Notes on a minibinder for a BolA family transcriptional regulator

The target is a BolA family transcriptional regulator from Acetobacteraceae, and its site poses a mixed chemical problem. One side is helical and rich in basic and imidazole side chains: R63, H67, R68 and H71, with the nonpolar I64 among them and F78 close by. The other side is a strand, A84 to L87, mostly nonpolar and bordered by H32, H35, H48 and H83. A binder has to offer acid and hydrogen-bonding groups to the first region and greasy surface to the second, without burying a charge that has no partner. Nothing here has been measured: the structures and the outcomes alike are computed.

Target sequence: MAENERARRIEAILKEALAPEVVEIHDDSARHAHHAGTRELGGGGETHFNIMVISRRFNGMSRIARHRLVHDLLAQEFSSGLHALSLVLNDKV

The starting design is a 94-residue minibinder. In its modelled complex, binder D39 forms a salt bridge with target R63, Y37 hydrogen-bonds to H67, and L35 lies against H32, A84 and L85. F69 covers H67, R68 and H71, while L65 and V67 rest on I64. P78 meets F78, and Y82 bonds to D72. This design is the first incumbent.

Starting binder sequence: MSAEEIFEKAREKLIEIVRKKYKEFKKFEKIELILSYEDGLVYKIYLEEGIYLTVTFIFDDEDKLVVAFVYFNKNGKPIGDYTEMKFSFEELSQ

Co-folded model of the target and the binder:
């Protein structure tokens, strides 16, 4: 469905950049539907995501560096309507 | 100091900085916690109608830092890239 297009772009971006063993992406926008930011975008979904990534490429990276990398990778999504992320970023299971 | 206390002090420092940097906007109307997860908190800070910040605070106990990724939003859309602000645990303990 076209409604999952941001999630598909995020998955593709993370797979290309991180070659992850695991990537899980959950659109959590329904829990935040009453926030003013969601109302201002006029759209229902794809504004709040819970993301888990397991990738060996995180090895040796601090927690802040891992978060910075993901925010940088998803910069275009933030500029087009992504509001918030919760992230679980591990280098092994 | 607990992680909750550290985040609260970092939020207070951020609010102080934001008020000085954006003093030409109307007084802050509200601060809304929109997401809470193991590594961090996400806040929305309203500067005026249609203008707000989205702030992700991340706690790094190894480096003894709290880092904020700050997005400026206008008309429901982020403008430009985030800015990064850092707060050491030491300065937050003062």
């Amino acid at each position: 469905m076209a409604e999952n297009e941001r999630a598909r772009r995020i998955e593709a971006i993370l797979k290309e950049a991180l070659a992850p063993e695991v990537v899980e992406i959950h659109d959590d926008s329904a829990r935040h539907a009453h926030h003013a930011g969601t109302r201002e975008l006029g759209g229902g979904g794809e504004t709040h995501f819970n993301i888990m990534v397991i990738s060996r490429r995180f090895n040796g990276m601090s927690r802040i560096a891992r978060h910075r990398l993901v925010h940088d990778l998803l910069a275009q999504e933030f500029s087009s309507g992504l509001h918030a992320l919760s992230l679980v970023l591990n280098d092994k299971v | 100091m607990s992680a909750e206390e550290i985040f609260e002090k970092a939020r207070e420092k951020l609010i102080e900085i934001v008020r000085k940097k954006y003093k030409e906007f109307k007084k802050f109307e509200k601060i809304e916690l929109i997401l809470s997860y193991e590594d961090g908190l996400v806040y929305k800070i309203y500067l005026e109608e249609g203008i707000y910040l989205t702030v992700t605070f991340i706690f790094d106990d190894e480096d003894k830092l709290v880092v904020a990724f700050v997005y400026f939003n206008k008309n429901g859309k982020p403008i430009g890239d985030y800015t990064e602000m850092k707060f050491s645990f030491e300065e937050l303990s003062q």

The first mutant is L65V/F69L/K86E, and it is predicted to be strongly damaging, so the starting design remains the incumbent. In the incumbent, L65 in strand 4 touches target I64, F69 in the same strand covers H67, R68 and H71, and K86 in strand 5 sits near R68, like charge facing like. K86E ought to ease that repulsion, yet the model finds no reliable placement for the mutant. Its contacts therefore cannot be read, and the loss cannot be assigned to one mutation.

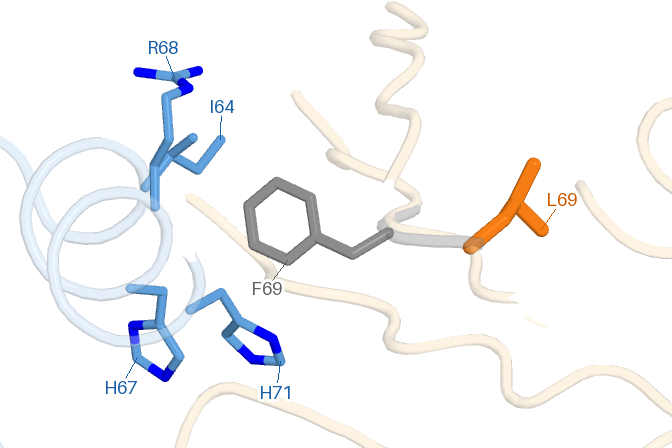
Close-up of F69L, laid onto the earlier design's pose, with the old side chain gray, the new one orange and target residues I64, H67, R68 and H71 blue. Here and below, any dashes link polar atoms that lie close in one sampled model; the text counts only contacts that most of the models share.

Next comes D63E/F69I, which outperforms the incumbent in silico and replaces it. Loop residue D63 has only a marginal contact with target S62; the longer E63 reaches it properly. At 69, isoleucine gives up the contacts with H67 and R68 but keeps H71. D60 also gains a hydrogen bond to the backbone of I64. A plausible reading is that the extra length at 63 helps, though the two mutations are not separated.

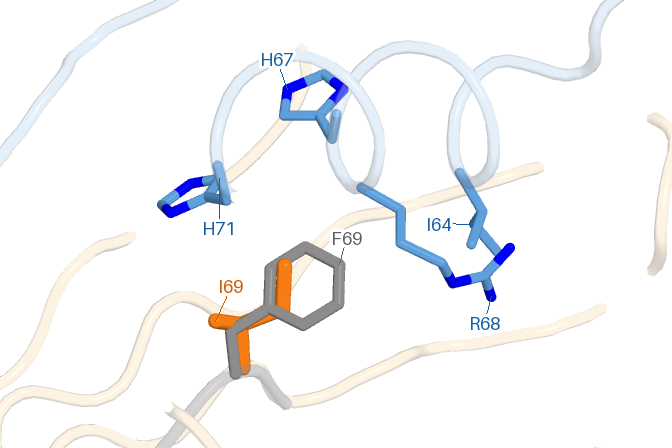
Close-up of F69I, with target residues I64, H67, R68 and H71.

The mutant V42I/N73I is computed to be highly unfavorable, and the incumbent stands. V42, in strand 2, lies at the margin of target A84 and L85, and the larger I42 makes firm contact with A84. N73 has no steady target contact before or after the change. Meanwhile L35 loses A84 and L85, and Y37 loses H67. Perhaps the bulkier I42 competes with L35 for the same small patch, so that one contact is bought with several.

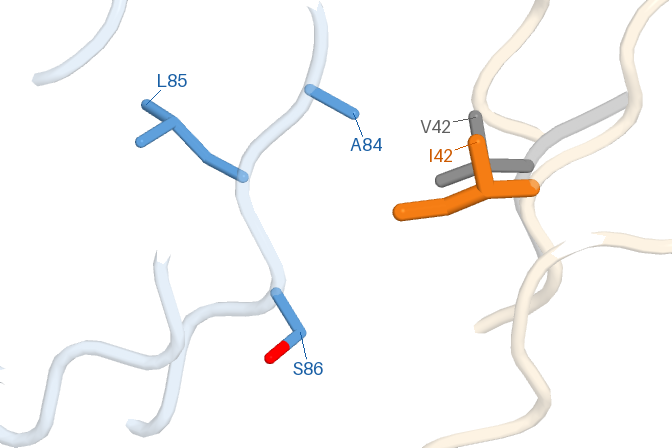
Close-up of V42I, with target residues A84, L85 and S86.

With E63D/L65S, the prediction is again strongly damaging, and the incumbent is kept. E63 touches target S62, and L65 covers I64. D63 is shorter, and S65 puts a small polar group where a nonpolar one met isoleucine. That mismatch probably contributes, but the mutant has no dependable modelled pose, so its new contacts remain unknown.

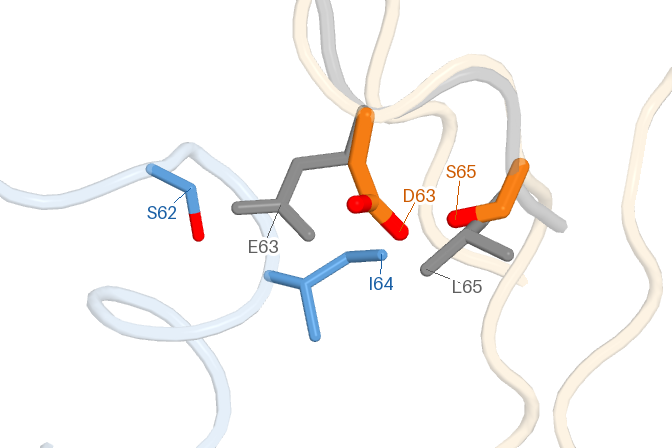
Close-up of E63D and L65S, laid onto the earlier design's pose, with target residues S62 and I64.

The mutant Y37K/V42L/I69V underperforms in silico by a wide margin and is set aside. Y37, in strand 1, both hydrogen-bonds to target H67 and packs against H67, S86 and L87; V42 skirts A84 and L85; I69 touches H71. K37 replaces an aromatic ring with a charged chain, a likely handicap beside L87. Here too the model cannot settle on a binding pose, which leaves the three mutations entangled.

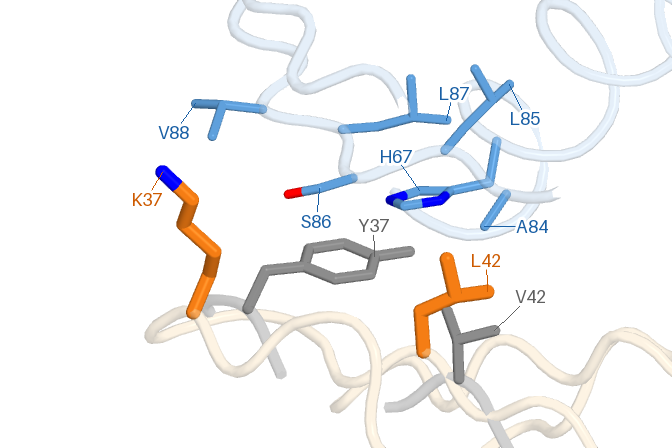
Close-up of Y37K and V42L, with target residues H67, A84, L85, S86, L87 and V88.

Now K30H/K77Y/P78W, a mutant predicted to be severely damaging; the incumbent does not change. K30 has no steady target contact, and neither does H30. In the loop, K77 is only marginally near target S79, whereas Y77 moves onto L41. P78 touches F78, and W78 spreads over A75, F78 and S79. These gains come with losses elsewhere: I58 leaves R63, and both Y71 and Y82 leave H71. The two bulky aromatics may be too large for this loop to hold without disturbing its neighbors.

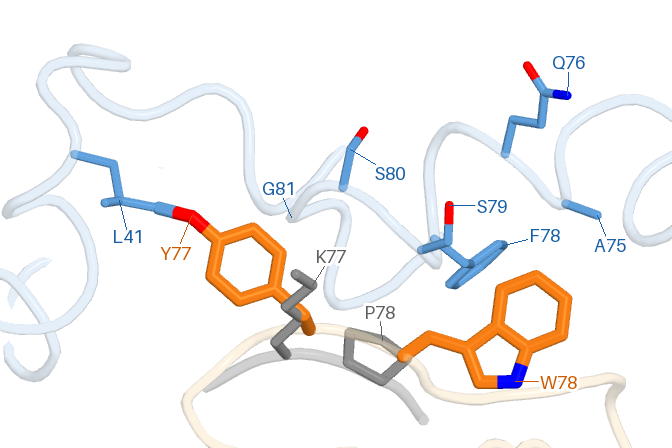
Close-up of P78W and K77Y, with target residues L41, A75, Q76, F78, S79, S80 and G81.

The mutant I34V/Y71H/P78A is predicted to be advantageous and becomes the incumbent. I34, in strand 1, packs on target H35; V34 spreads lighter contact over H32, H35, H48 and A84. Y71 bonds to and packs on target H71 and also meets F78, while binder H71 keeps only F78. A78 still touches F78 and adds a backbone-to-backbone hydrogen bond with it, and K77 now packs on S79 and S80. Y37 loses its packing on H67. Smaller side chains may let the loop sit closer, but the three mutations share the credit.

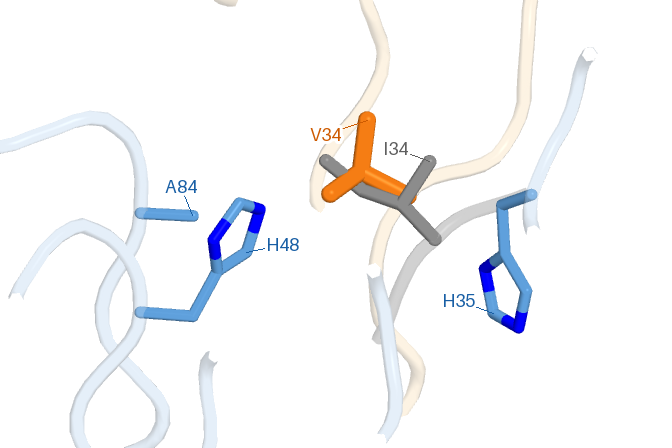
Close-up of I34V, with target residues H35, H48 and A84.

D39M/A78T is computed to be very unfavorable, and the incumbent carries on. D39 packs on target R63 and H67 and forms the salt bridge with R63; M39 retains only packing on R63. T78 keeps everything A78 does and adds a side-chain hydrogen bond to the backbone of F78. Elsewhere, I58 loses I64 and E63 loses S62, although Y52 gains a bond to H83. The missing negative charge opposite R63 is the likeliest cost.

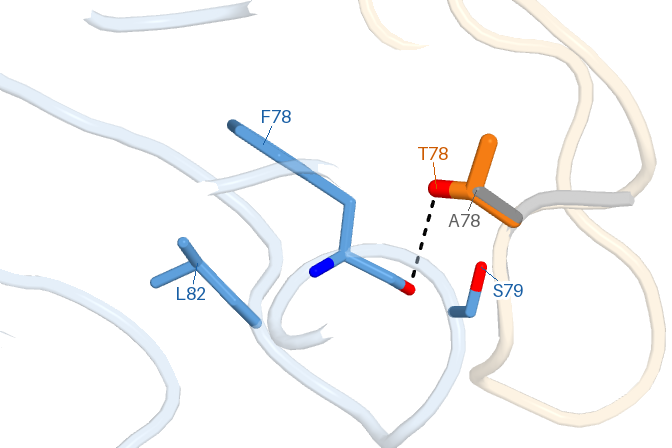
Close-up of A78T, with target residues F78, S79 and L82.

The mutant V34N/I58L falls far short of the incumbent in silico and is not adopted. V34 makes light contact with target H32, H35, H48 and A84. With N34, the binder's backbone bonds to H32 and there is a hydrogen bond to H48. I58, in strand 3, packs on R63, I64 and H67, and L58 loses R63. E63 also lets go of S62. Added hydrogen bonds clearly do not guarantee a better prediction, and these contacts do not fully explain so large a drop.

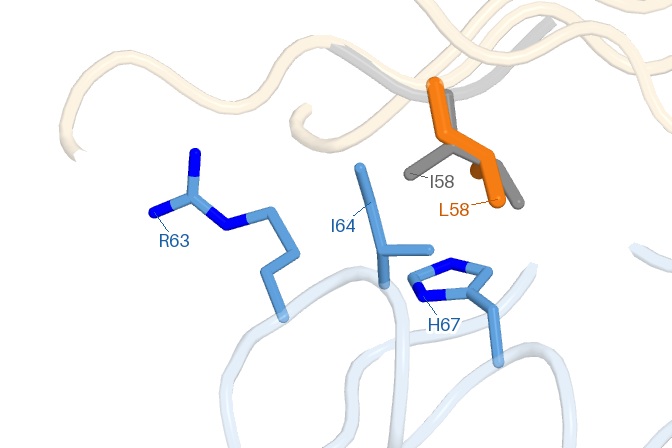
Close-up of I58L, with target residues R63, I64 and H67.

For L35I/Y37R/D39N the prediction is heavily damaging, and the incumbent holds. L35 packs on target H32, A84 and L85; I35 shifts to A84 and S86. Y37 bonds to H67 and packs on S86 and L87, while R37 bonds to N50 and S86 instead. N39 is left with a faint contact to R63 where D39 had a salt bridge. Asparagine is neutral, so it cannot replace that charge pairing, a probable part of the loss among three simultaneous mutations.

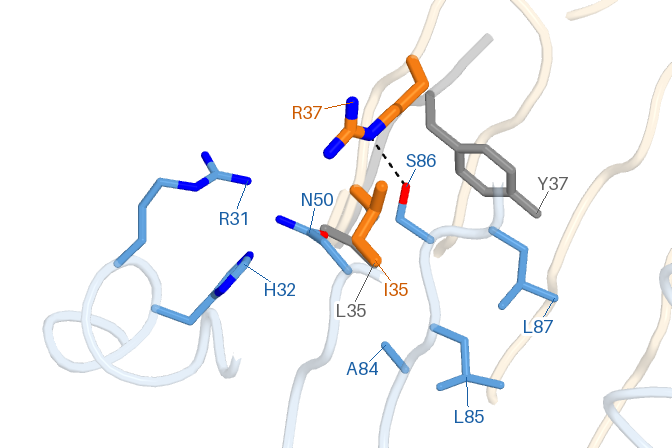
Close-up of L35I and Y37R, with target residues R31, H32, N50, A84, L85, S86 and L87.

E63D/A78S underperforms in silico, plainly though not drastically, and the incumbent is retained. E63 bonds to and packs on target S62; D63 has no steady contact at all, presumably because it is shorter. S78 preserves both the backbone hydrogen bond and the packing on F78. Y37 regains H67, and binder H71 bonds to target H71, yet these gains do not rescue the mutant.

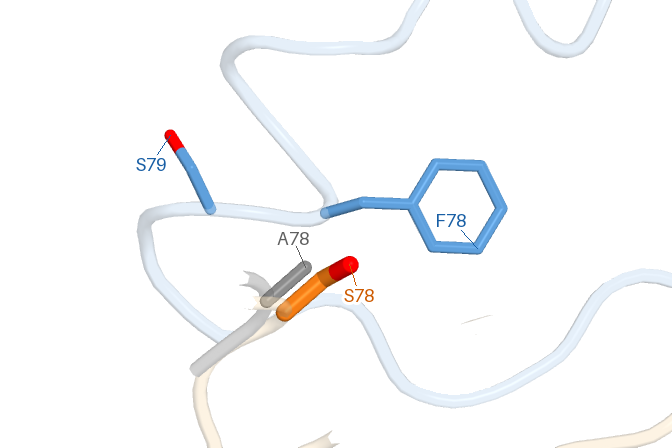
Close-up of A78S, with target residues F78 and S79.

The mutant D39T/L65A/G76L is predicted to be profoundly damaging, so the incumbent stays. T39 still packs on target R63 but loses the salt bridge and H67. A65 hardly reaches I64, which L65 covers. G76, in the loop, gives a backbone hydrogen bond to H83; L76 keeps it and adds packing on H83. The likely costs are the lost charge at 39 and the lost nonpolar bulk at 65, in proportions that cannot be told.

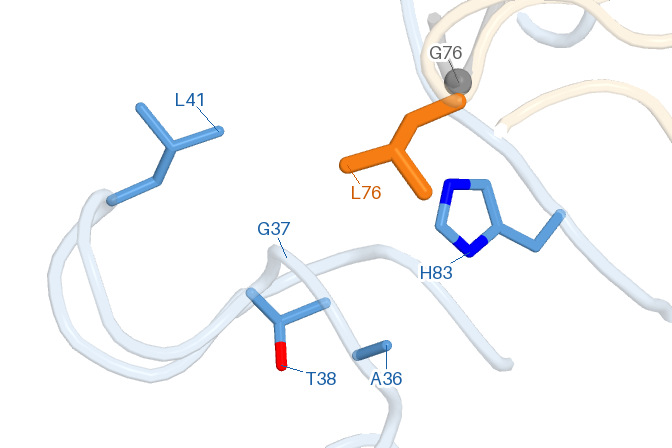
Close-up of G76L, with target residues A36, G37, T38, L41 and H83.

L65F/K77T/Y82N is computed to be markedly unfavorable and goes no further. F65 still packs on target I64, and T77 still meets S79 and S80. Y82 packs on H71 and D72 and bonds to D72; N82 saves only the bond. E63 loses S62, while I69 gains H67. Removing the aromatic ring at 82 strips away packing, which may matter, although the larger F65 could equally be at fault.

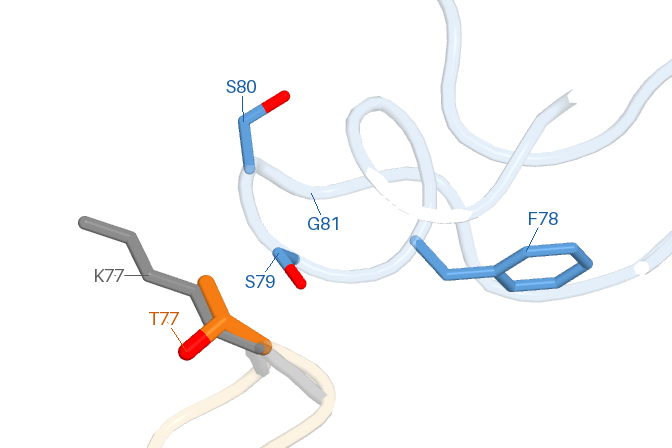
Close-up of K77T, with target residues F78, S79, S80 and G81.

The mutant Y37L/K44E/H71Y is predicted to be damaging to a moderate degree, and the incumbent remains. L37 keeps only target S86, losing L87 and the hydrogen bond to H67, which a leucine side chain cannot make. K44, in strand 2, has no steady contact, and E44 comes only loosely near H83. Y71 bonds to and packs on target H71 and keeps F78. Even with that recovery, the mutant trails; the lost polar group at 37 is a reasonable suspect.

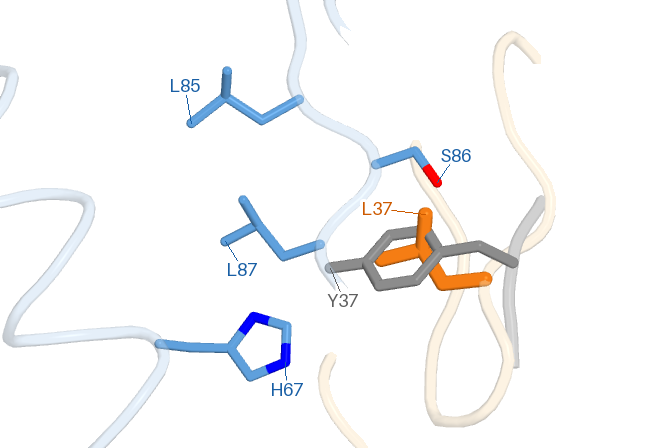
Close-up of Y37L, with target residues H67, L85, S86 and L87.

L35K/I58A/I69Q performs far worse than the incumbent in silico and is dropped. L35 packs on target H32, A84 and L85, I58 on R63, I64 and H67, and I69 on H71. The mutant puts a charge at 35, trims 58 to a methyl group and makes 69 polar. Three nonpolar contacts are weakened together, the probable reason that no trustworthy pose emerges from the model.

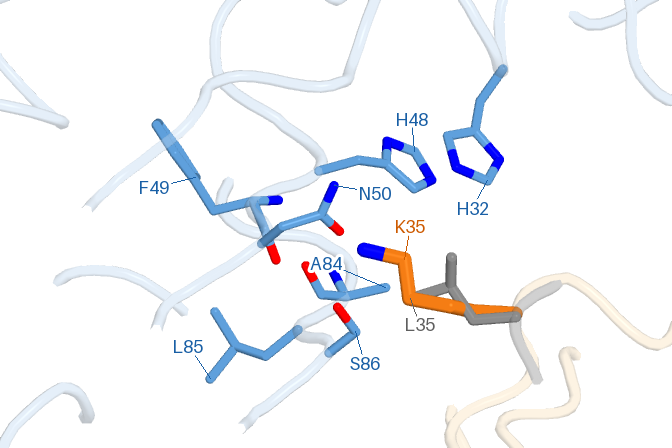
Close-up of L35K, laid onto the earlier design's pose, with target residues H32, H48, F49, N50, A84, L85 and S86.

Next is D39G/A78Y, predicted to be extremely damaging, which leaves the incumbent in place. G39 has no side chain to pair with target R63 and only grazes it. Y78 loses F78 altogether, including the backbone hydrogen bond that A78 makes. Y82 also loses H71 and D72. A new backbone bond from E38 to R63 is small compensation. Both the missing acid and the bulky tyrosine may contribute.

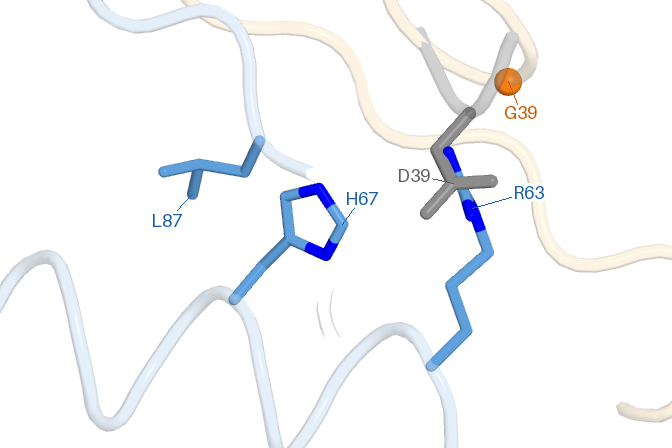
Close-up of D39G, with target residues R63, H67 and L87.

The mutant Y52F/T54S is predicted to be advantageous and takes over as the incumbent. Both residues lie in strand 3, at the margin of target H83. F52 packs firmly on H83, and the S54 side chain hydrogen-bonds to its backbone. V34 gains H48, Y37 gains H67, and K44 gains a bond to H83. On the debit side, L35 loses H32 and E63 loses S62. An aromatic ring facing an imidazole suits H83, which plausibly helps, though the pair is not separated.

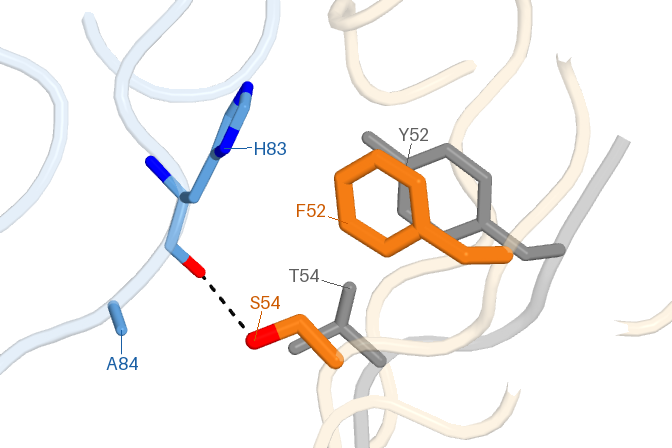
Close-up of T54S and Y52F, with target residues H83 and A84.

K44E/F59A is predicted to be tolerated: it roughly matches the incumbent, which is kept. K44 bonds to target H48 and H83 and packs on H83; E44 bonds to H35 and H48 instead. F59 gives a backbone hydrogen bond to R63, and A59 still does, as expected when the backbone does the work. Histidines can accept either partner at 44, which may be why reversing the charge costs so little.

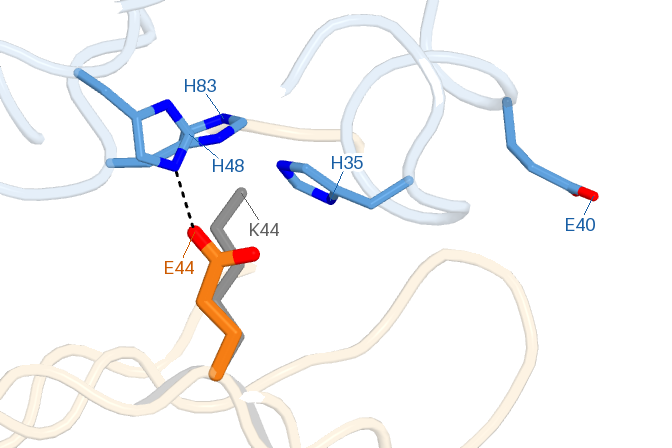
Close-up of K44E, with target residues H35, E40, H48 and H83.

Finally, H71W/K77Q is computed to be sharply unfavorable, and the incumbent is unchanged. Binder H71 bonds to target H71 and packs on F78; W71 has no steady contact. K77 packs on S79 and S80, whereas Q77 only brushes F78 and S79. The whole pose shifts, and D39 and I69 both lose H67. The larger tryptophan may not fit where histidine does.

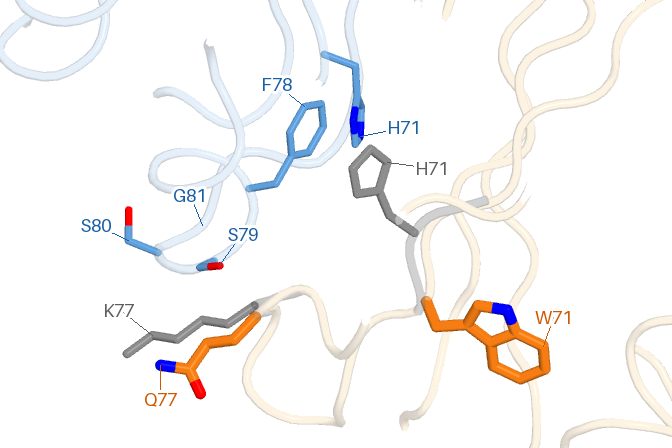
Close-up of K77Q and H71W, with target residues H71, F78, S79, S80 and G81.

The best design overall is therefore the incumbent set by Y52F/T54S. It carries I34V, Y52F, T54S, D63E, F69I, Y71H and P78A relative to the start, and is predicted to be far better than it, with a confidently modelled interface.

Final binder sequence: MSAEEIFEKAREKLIEIVRKKYKEFKKFEKIELVLSYEDGLVYKIYLEEGIFLSVTFIFDDEEKLVVAIVHFNKNGKAIGDYTEMKFSFEELSQ

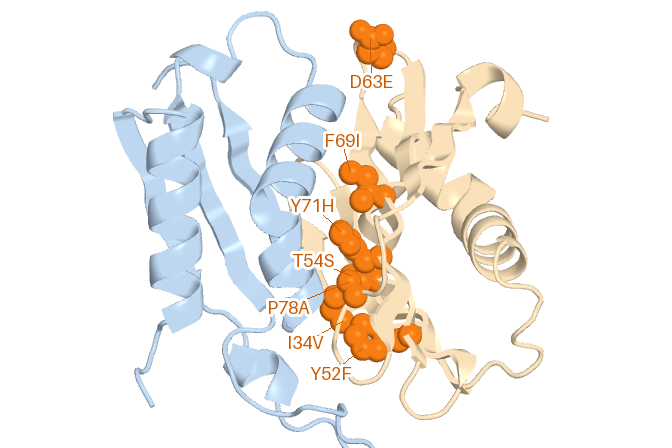
The whole final complex, with the target pale blue, the binder pale orange and the side chains that differ from the start shown as orange spheres.

What does this target want from a binder? Every mutant combines mutations, so these lessons are leanings, not proofs. The predictions favor an acid at 39 to pair with target R63: methionine, asparagine, threonine and glycine all appear in heavily losing mutants. They favor tyrosine at 37, which offers both a ring and a polar group to H67, S86 and L87; lysine, arginine and leucine all accompany losses. Against A84, L85 and S86, leucine at 35 is preferred, and lysine looks a poor choice.

Over I64, leucine at 65 outlasts valine, serine, alanine and phenylalanine, so both nonpolar character and size seem to count. Isoleucine is the favored residue at 58 and 69. Near F78, the predictions favor a small residue at 78, with alanine ahead of bulky tryptophan or tyrosine, and histidine at 71. Around H83, phenylalanine at 52 and serine at 54 do well together. Position 44 is more forgiving, since lysine and glutamate score alike when paired with F59A. Glutamate at 63 is favored over aspartate, but its contact with S62 is absent from the best design, so its role is uncertain. Above all, an added contact is worth little if it displaces the acid at 39 or the nonpolar core around it.